Student: An arginine on a strand stands out at this site on the DUF1330 domain-containing protein from Microbulbifer. What surrounds it?

The target sequence is: MIYLFMHAEVEDFNRWQEILTDFKPILNQMGATKTSIYQEIGSPNNITVIHEFPSKEKAEAFVNSSELHKARKKAGVIGAPRVWFTEKL

The starting 94-residue minibinder is: SEEEEVEILKKIVKKMNKDEVKDFFMEFYQLASRALNRLERKGKVSKKEERRFRRLLDEFEDAIFDFLENGLTESNLRTLVKLMKLLIRIILSN

Folding the sequences together gives this model.
């Protein structure tokens, strides 16, 4: 199981959350099995998301997808997110 | 020169299908993204510089998908060359 971490600042948390909810069917179609969302205490527009994927290849394809690119633009994500791939110990 | 760089990239890209073009530019994008992550971990960039570099990466990604959707134009090719050169400078300066 690959854990894809994505961190970014967003323009408006509520707008971002609505777009993420609308995006979940595409996310599942691309192989994500679970998504966890973390909002920074005291900085509500600083968001970290963890997506679980069955393989690094699926996680990489997701990160490189036009679908994610378009979703980030709709969601008001500020700049390119910080992205890194992890394994659970 | 920039014109020579644009012509070289044009020749390279014309020998590729769309999936190969996407992989070529997205691999460079991911390389630059990982380099920025390393600089941030080492404390070598300020928050203001990090924000600027994240915007440049975002602009580069925009240019990649614009190229894939709209095909090869003089304008989008020059944009890709310009942004790749800026990203290379950031990677090499640290």
């Amino acid at each position: 199981m690959i854990y894809l971490f994505m961190h970014a600042e967003v323009e408006d948390f509520n707008r971002w959350q609505e777009i993420l909810t609308d995006f979940k069917p595409i996310l599942n179609q691309m192989g994500a099995t679970k998504t966890s969302i973390y909002q920074e205490i005291g900085s509500p527009n600083n968001i970290t998301v963890i997506h679980e994927f069955p393989s690094k290849e699926k996680a990489e394809a997701f990160v490189n997808s036009s679908e994610l690119h378009k979703a980030r633009k709709k969601a008001g994500v500020i700049g390119a997110p910080r992205v890194w791939f992890t394994e659970k110990l | 020169s920039e014109e020579e760089e644009v012509e070289i990239l044009k020749k390279i890209v014309k020998k590729m299908n769309k999936d190969e073009v996407k992989d070529f530019f997205m691999e460079f994008y991911q390389l630059a993204s990982r380099a920025l992550n390393r600089l941030e971990r080492k404390g070598k960039v300020s928050k203001k510089e990090e924000r600027r570099f994240r915007r440049l990466l975002d602009e580069f990604e925009d240019a990649i998908f614009d190229f894939l959707e709209n095909g090869l134009t003089e304008s989008n090719l020059r944009t890709l060359v310009k942004l790749m050169k800026l990203l290379i400078r950031i990677i090499l300066s640290n």

Tutor: That is the target's Arg82, following a loop of Gly79, Ala80 and Pro81. A largely helical stretch adds Asn64, His69, Arg72 and Lys73. The binder meets them with its second and third helices. All structures and binding effects here are computed, with nothing measured. Each round mutates the incumbent, the best design so far.

Student: Would the binder bind better or worse after Gln30His?

Tutor: Neither; it should be similar. Histidine takes over glutamine's hydrogen bond to the target's Asn64, though binder Asn37 loses its bond to the backbone of target Val83. The starting design stays.

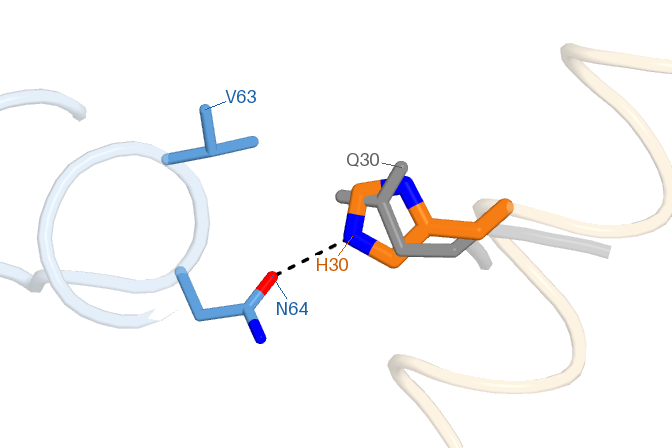
Gln30His beside target Val63 and Asn64, with the old side chain gray, the new one orange and target residues blue. Dashes in these pictures mark polar contacts in a single prediction; only those that persist from model to model count as bonds in the text.

Student: Would Arg78Gln be preferred over the incumbent?

Tutor: No, neither is predicted to bind better, so it is dropped. This fourth-helix position makes no lasting target contact with either residue. Binder Lys22 loses its hydrogen bond to the backbone of target Asn64, apparently without cost.

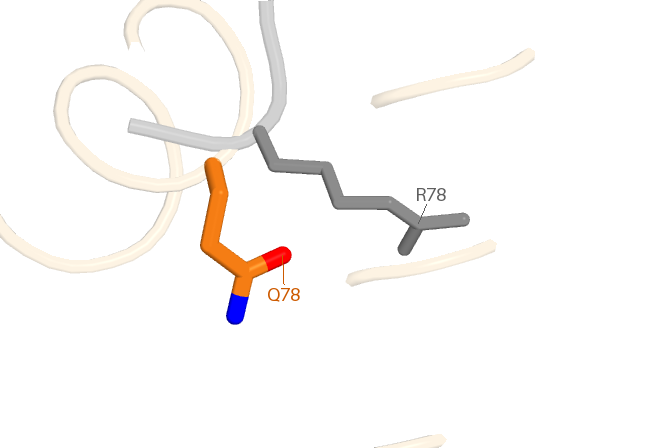
Arg78Gln, with no target residue near enough to draw.

Student: What does Met26Glu do to binding?

Tutor: It impairs predicted binding and is discarded. Methionine on the second helix rests against the target's Asn64, while glutamate finds no stable contact. The Lys22 bond also goes, as does binder Asp62's packing on target His69. A charged group probably prefers water to that snug position.

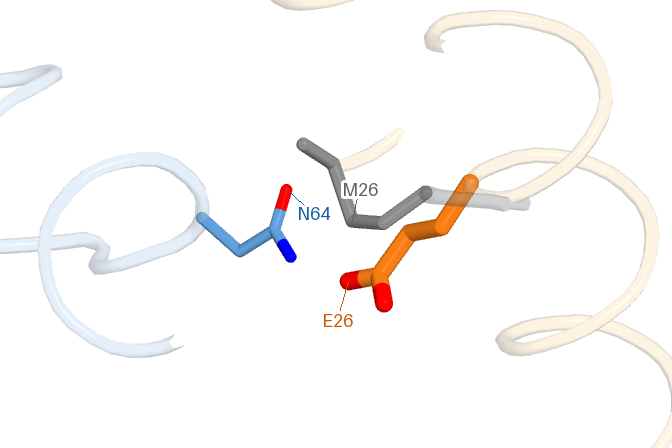
Met26Glu beside target Asn64.

Student: Where does Arg54Glu stand relative to the incumbent?

Tutor: Behind it, in the prediction. This third-helix arginine lies against the target's Arg82 despite their like charges, and hydrogen-bonds to the backbones of Ala80 and Pro81. Glutamate keeps the packing and the Ala80 bond, and adds a salt bridge to Arg82, while binder Leu36 and Asn37 gain contacts. But the Pro81 bond disappears and binder Asp62 leaves target His69. Those losses seem to outweigh the charge pairing.

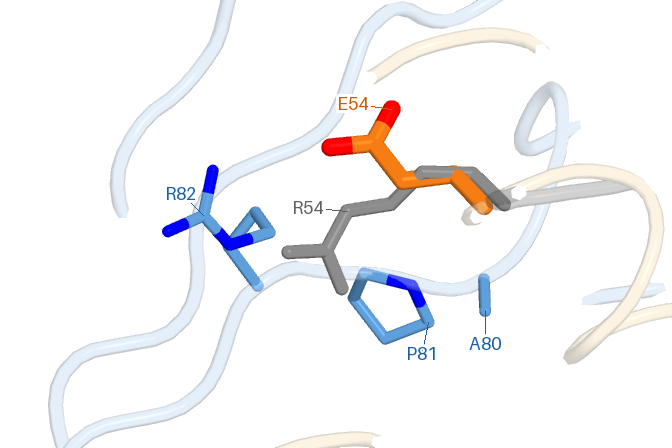
Arg54Glu beside target Ala80, Pro81 and Arg82.

Student: Is Arg54Asn a stronger or weaker candidate?

Tutor: Weaker, the prediction suggests. Asparagine only grazes the target's Gly79, Ala80 and Arg82. Binder Asn37 and Glu61 gain hydrogen bonds, but Asp62 again leaves target His69. Both replacements lose the Pro81 bond, so arginine's reach and hydrogen-bond donors may be what matter. Arg54 stays.

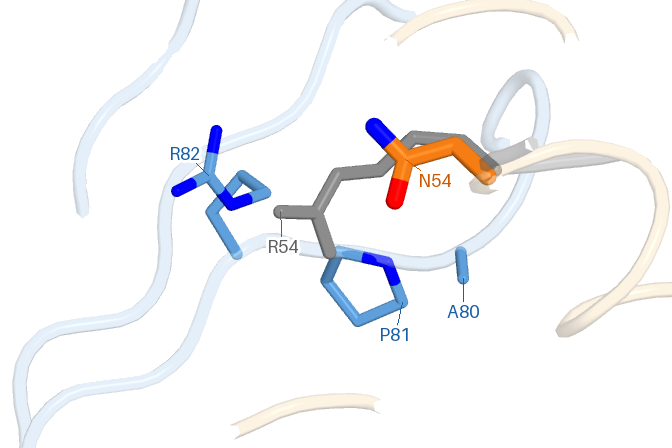
Arg54Asn beside target Ala80, Pro81 and Arg82.

Student: Gain, loss or no change from Asp58Ser?

Tutor: No predicted change. On the third helix, aspartate forms salt bridges with the target's Arg72 and Lys73 and sits against Gly79 and Ala80. Serine keeps the Gly79 contact and hydrogen-bonds to Lys73, while binder Asp62 loses its hydrogen bond to target His69. A small polar residue seems sufficient, but Asp58 is retained.

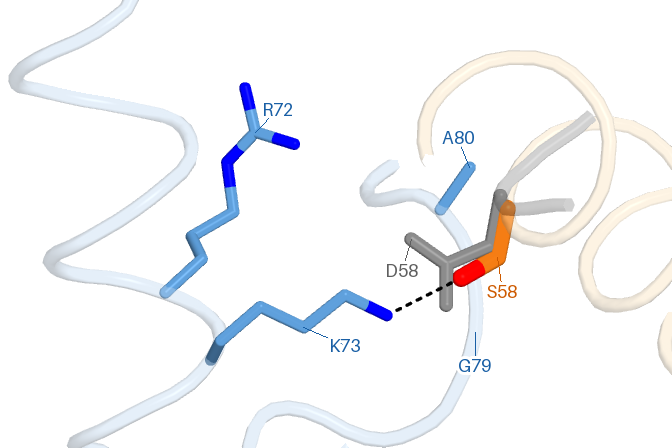
Asp58Ser beside target Arg72, Lys73, Gly79 and Ala80.

Student: Is binding better or worse after Glu49Gln?

Tutor: It should be much the same. Neither residue engages the target from this third-helix position, so the charge has no partner to lose. The incumbent stands.

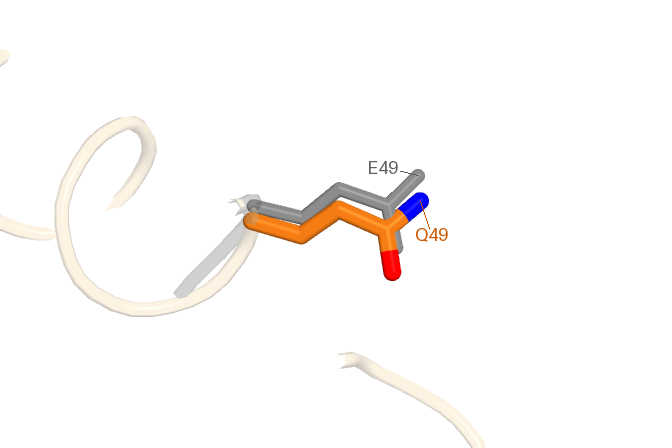
Glu49Gln, with no target residue within drawing range.

Student: Would Gln30Asn, Asn37Gly and Glu61Ile together be preferred?

Tutor: No, the incumbent is predicted to bind better. The shorter Asn30 hardly reaches the target's Asn64, and Gly37 loses the bond to Val83's backbone. Ile61 still leans on target His69 but cannot pair with Arg72. Each mutation removes a polar interaction, so none can be blamed alone.

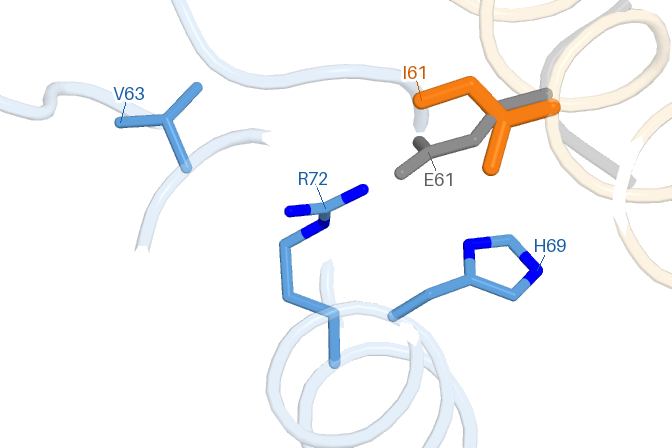
Glu61Ile beside target Val63, His69 and Arg72.

Student: What does Lys22Arg do?

Tutor: It leaves predicted binding unchanged and is not kept. Lysine on the second helix touches the target's Asn64 and hydrogen-bonds to its backbone, whereas arginine merely brushes it. That bond looks dispensable.

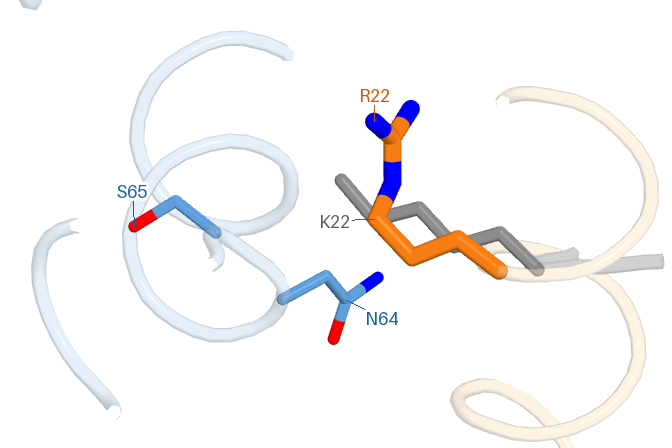
Lys22Arg beside target Asn64 and Ser65.

Student: Where does Lys22Arg with Leu57Ala and Glu61Arg stand?

Tutor: Far behind the incumbent, as modelled. Arg22 makes no lasting contact, and Ala57 gives up most of leucine's packing on the target's Ala80, which binder Arg54 now touches. Arg61 bonds to the backbone of target Val63, but puts positive charge beside Arg72 where a salt bridge was. Binder Asp62 also stops packing on target His69. Since Lys22Arg alone was neutral, suspicion falls on the other two.

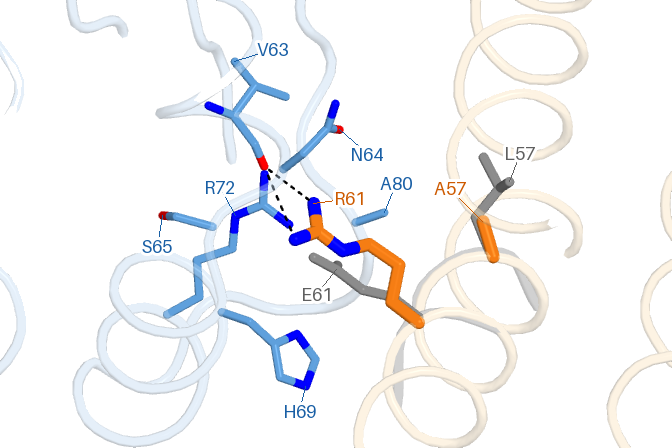
Glu61Arg and Leu57Ala beside target Val63, Asn64, Ser65, His69, Arg72 and Ala80.

Student: Is Arg41Gln stronger or weaker?

Tutor: Neither; it is computed to be equivalent. This second-helix arginine sits near the target's positive Arg82. Glutamine removes that like charge but forms no contact, which apparently is not enough to displace the incumbent.

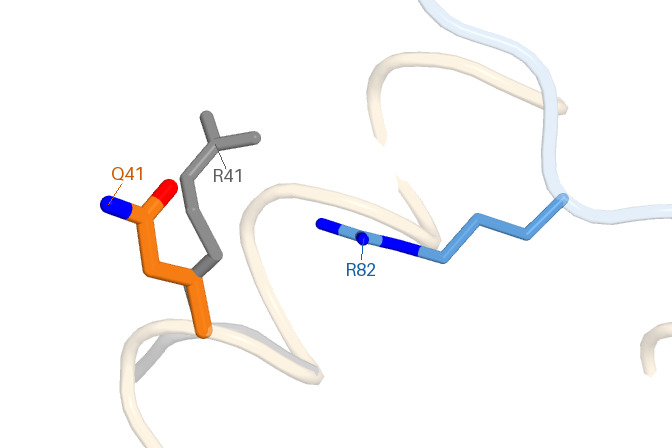
Arg41Gln beside target Arg82.

Student: Gain, loss or no change from Glu5Phe, Arg41Asp and Glu61Asp?

Tutor: No change is predicted, so the set is dropped. Position 5, on the first helix, stays clear of the target. Asp41 forms a salt bridge with target Arg82. Asp61 keeps the bridge to Arg72 and swaps packing on His69 for a hydrogen bond, while binder Asp62 loses its hold on that histidine. Gains and losses may cancel.

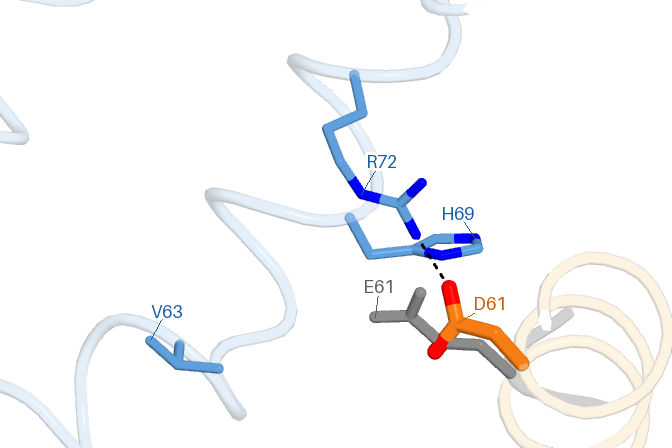
Glu61Asp beside target Val63, His69 and Arg72.

Student: Better or worse after Arg41Asp alone?

Tutor: Better, by prediction, and it becomes the incumbent. A like charge beside the target's Arg82 turns into a salt bridge, joining the one from binder Glu40. Since glutamine made no difference, the new attraction probably matters more than relief from repulsion. The previous round's other mutations may have masked this benefit.

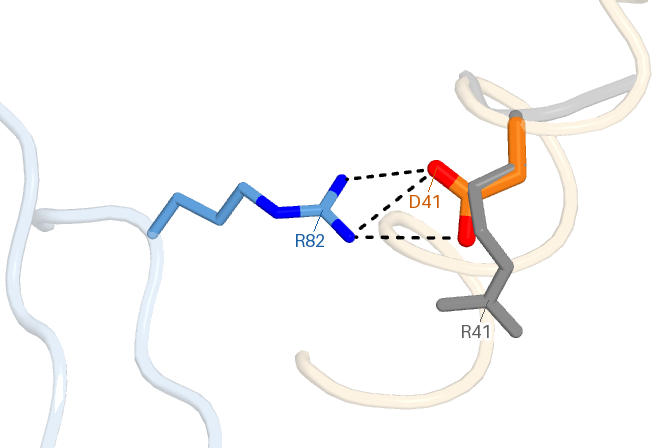
Arg41Asp beside target Arg82.

Student: Would Lys10Arg be preferred over this incumbent?

Tutor: No, they are expected to bind alike, and Lys10 stays. The swap preserves the charge at a first-helix position that engages the target in neither form.

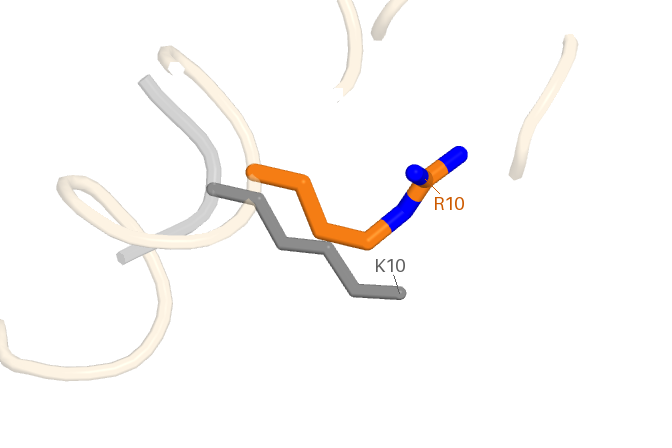
Lys10Arg, with no target residue close enough to show.

Student: What do Glu20Gln, Leu36Val and Leu83Ala do together?

Tutor: They enhance predicted binding, and all three join Asp41 in the incumbent. Binder positions 20 and 36 are on the second helix and 83 is on the fourth. None holds a target contact before or after, so contacts do not explain the gain, and no single mutation can take the credit.

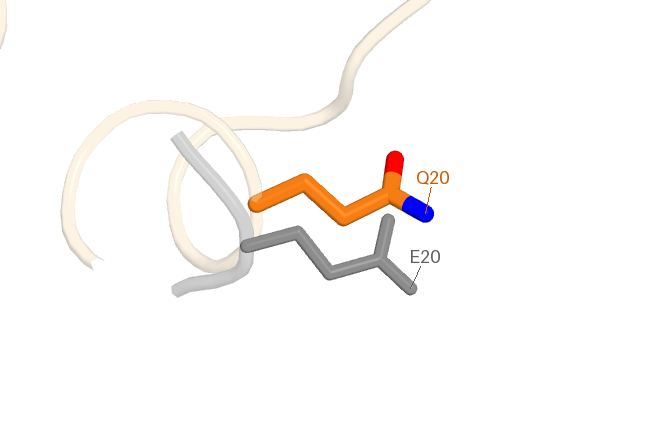
Glu20Gln, with no target residue near enough to appear.

Student: Where does Asp19Pro stand?

Tutor: Level with the incumbent in the prediction, so it is not adopted. Neither residue engages the target. Proline often disrupts helices, but may be tolerated this near the start of the second.

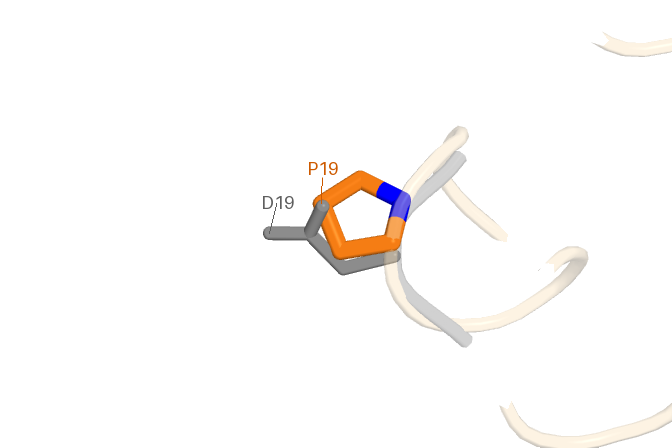
Asp19Pro, with no target residue in drawing range.

Student: Do Tyr29Gly, Glu40Asp and Arg54Asp make a stronger or weaker candidate?

Tutor: A much weaker one, the prediction says. Gly29 loses tyrosine's faint contact with the target's Ala80, while Asp40 still pairs with Arg82. Asp54 keeps only the backbone bond to Ala80, losing the Pro81 bond and the packing on Arg82. On the binder, Glu50 gains a bridge to that arginine, Asp41 loses its own, and Asn37 rearranges to touch target Trp84. This fits the earlier losses at position 54, though glycine could also loosen the helix. The incumbent stays.

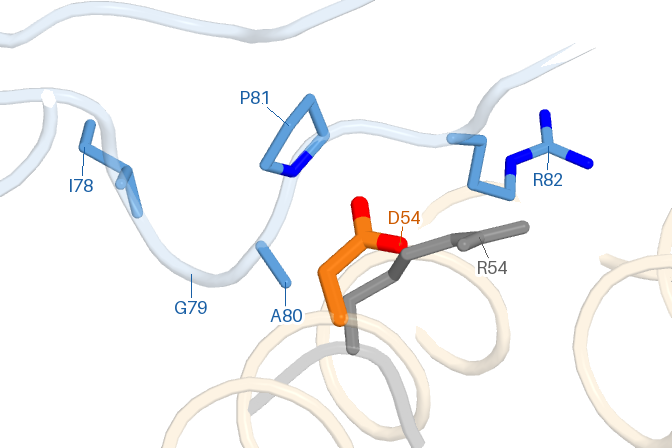
Arg54Asp beside target Ile78, Gly79, Ala80, Pro81 and Arg82.

Student: Gain, loss or no change from Tyr29Arg, Arg55Glu and Asp58Leu?

Tutor: A predicted loss. Arg29 brings positive charge near the target's Arg72, and Glu55 only skims Ile78 and Gly79, where arginine had no contact. Leu58 still rests on Gly79 and Ala80 but cannot bridge to Lys73. Binder Glu61 trades its Arg72 salt bridge for a hydrogen bond to target His69. Poorer charge matching is plausible, although serine showed that position 58 need not be acidic.

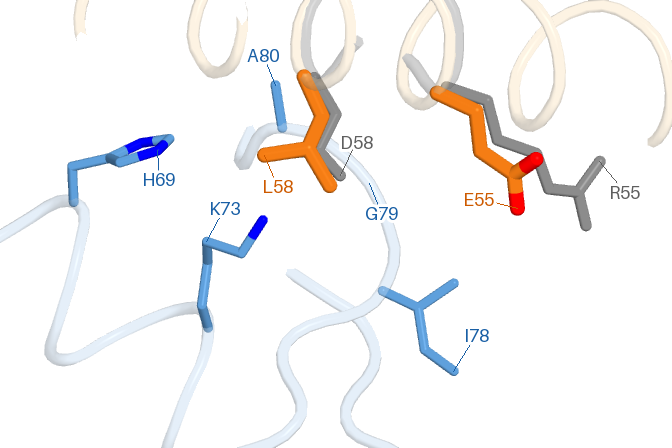
Asp58Leu and Arg55Glu beside target His69, Lys73, Ile78, Gly79 and Ala80.

Student: Which design is best overall?

Tutor: The one carrying Glu20Gln, Leu36Val, Arg41Asp and Leu83Ala. It is predicted to bind better than the start, with a confidently modelled interface.

Its sequence is: SEEEEVEILKKIVKKMNKDQVKDFFMEFYQLASRAVNRLEDKGKVSKKEERRFRRLLDEFEDAIFDFLENGLTESNLRTLVKAMKLLIRIILSN

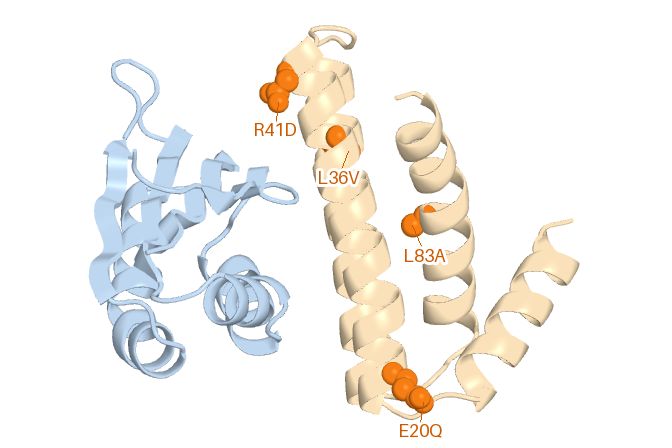
The final complex, with the target pale blue, the binder pale orange and side chains that differ from the start as orange spheres.

Student: So what does this target want from a binder?

Tutor: The predictions favor acids facing its basic residues: binder Glu40 and Asp41 at Arg82, Glu61 at Arg72, and Asp58 and Asp62 at Lys73, although serine serves at 58. The exception is binder Arg54, which lies along target Arg82 and bonds to the loop backbone before it.

They also favor side chains large enough to pack: binder Met26 against target Asn64, and probably Leu57 against Ala80. Binder Phe65 covers target Ser65, Ser66 and His69, and Asp62 also holds His69, though neither was mutated. Binder Gln30, or a histidine there, hydrogen-bonds to target Asn64, and Asn37 to the Arg82–Val83 strand.

Avoid glutamate at binder position 26 and shorter acidic or amide side chains at 54. On evidence from combined mutations only, also avoid removing the acid at 61 or adding positive charge beside the target's Arg72.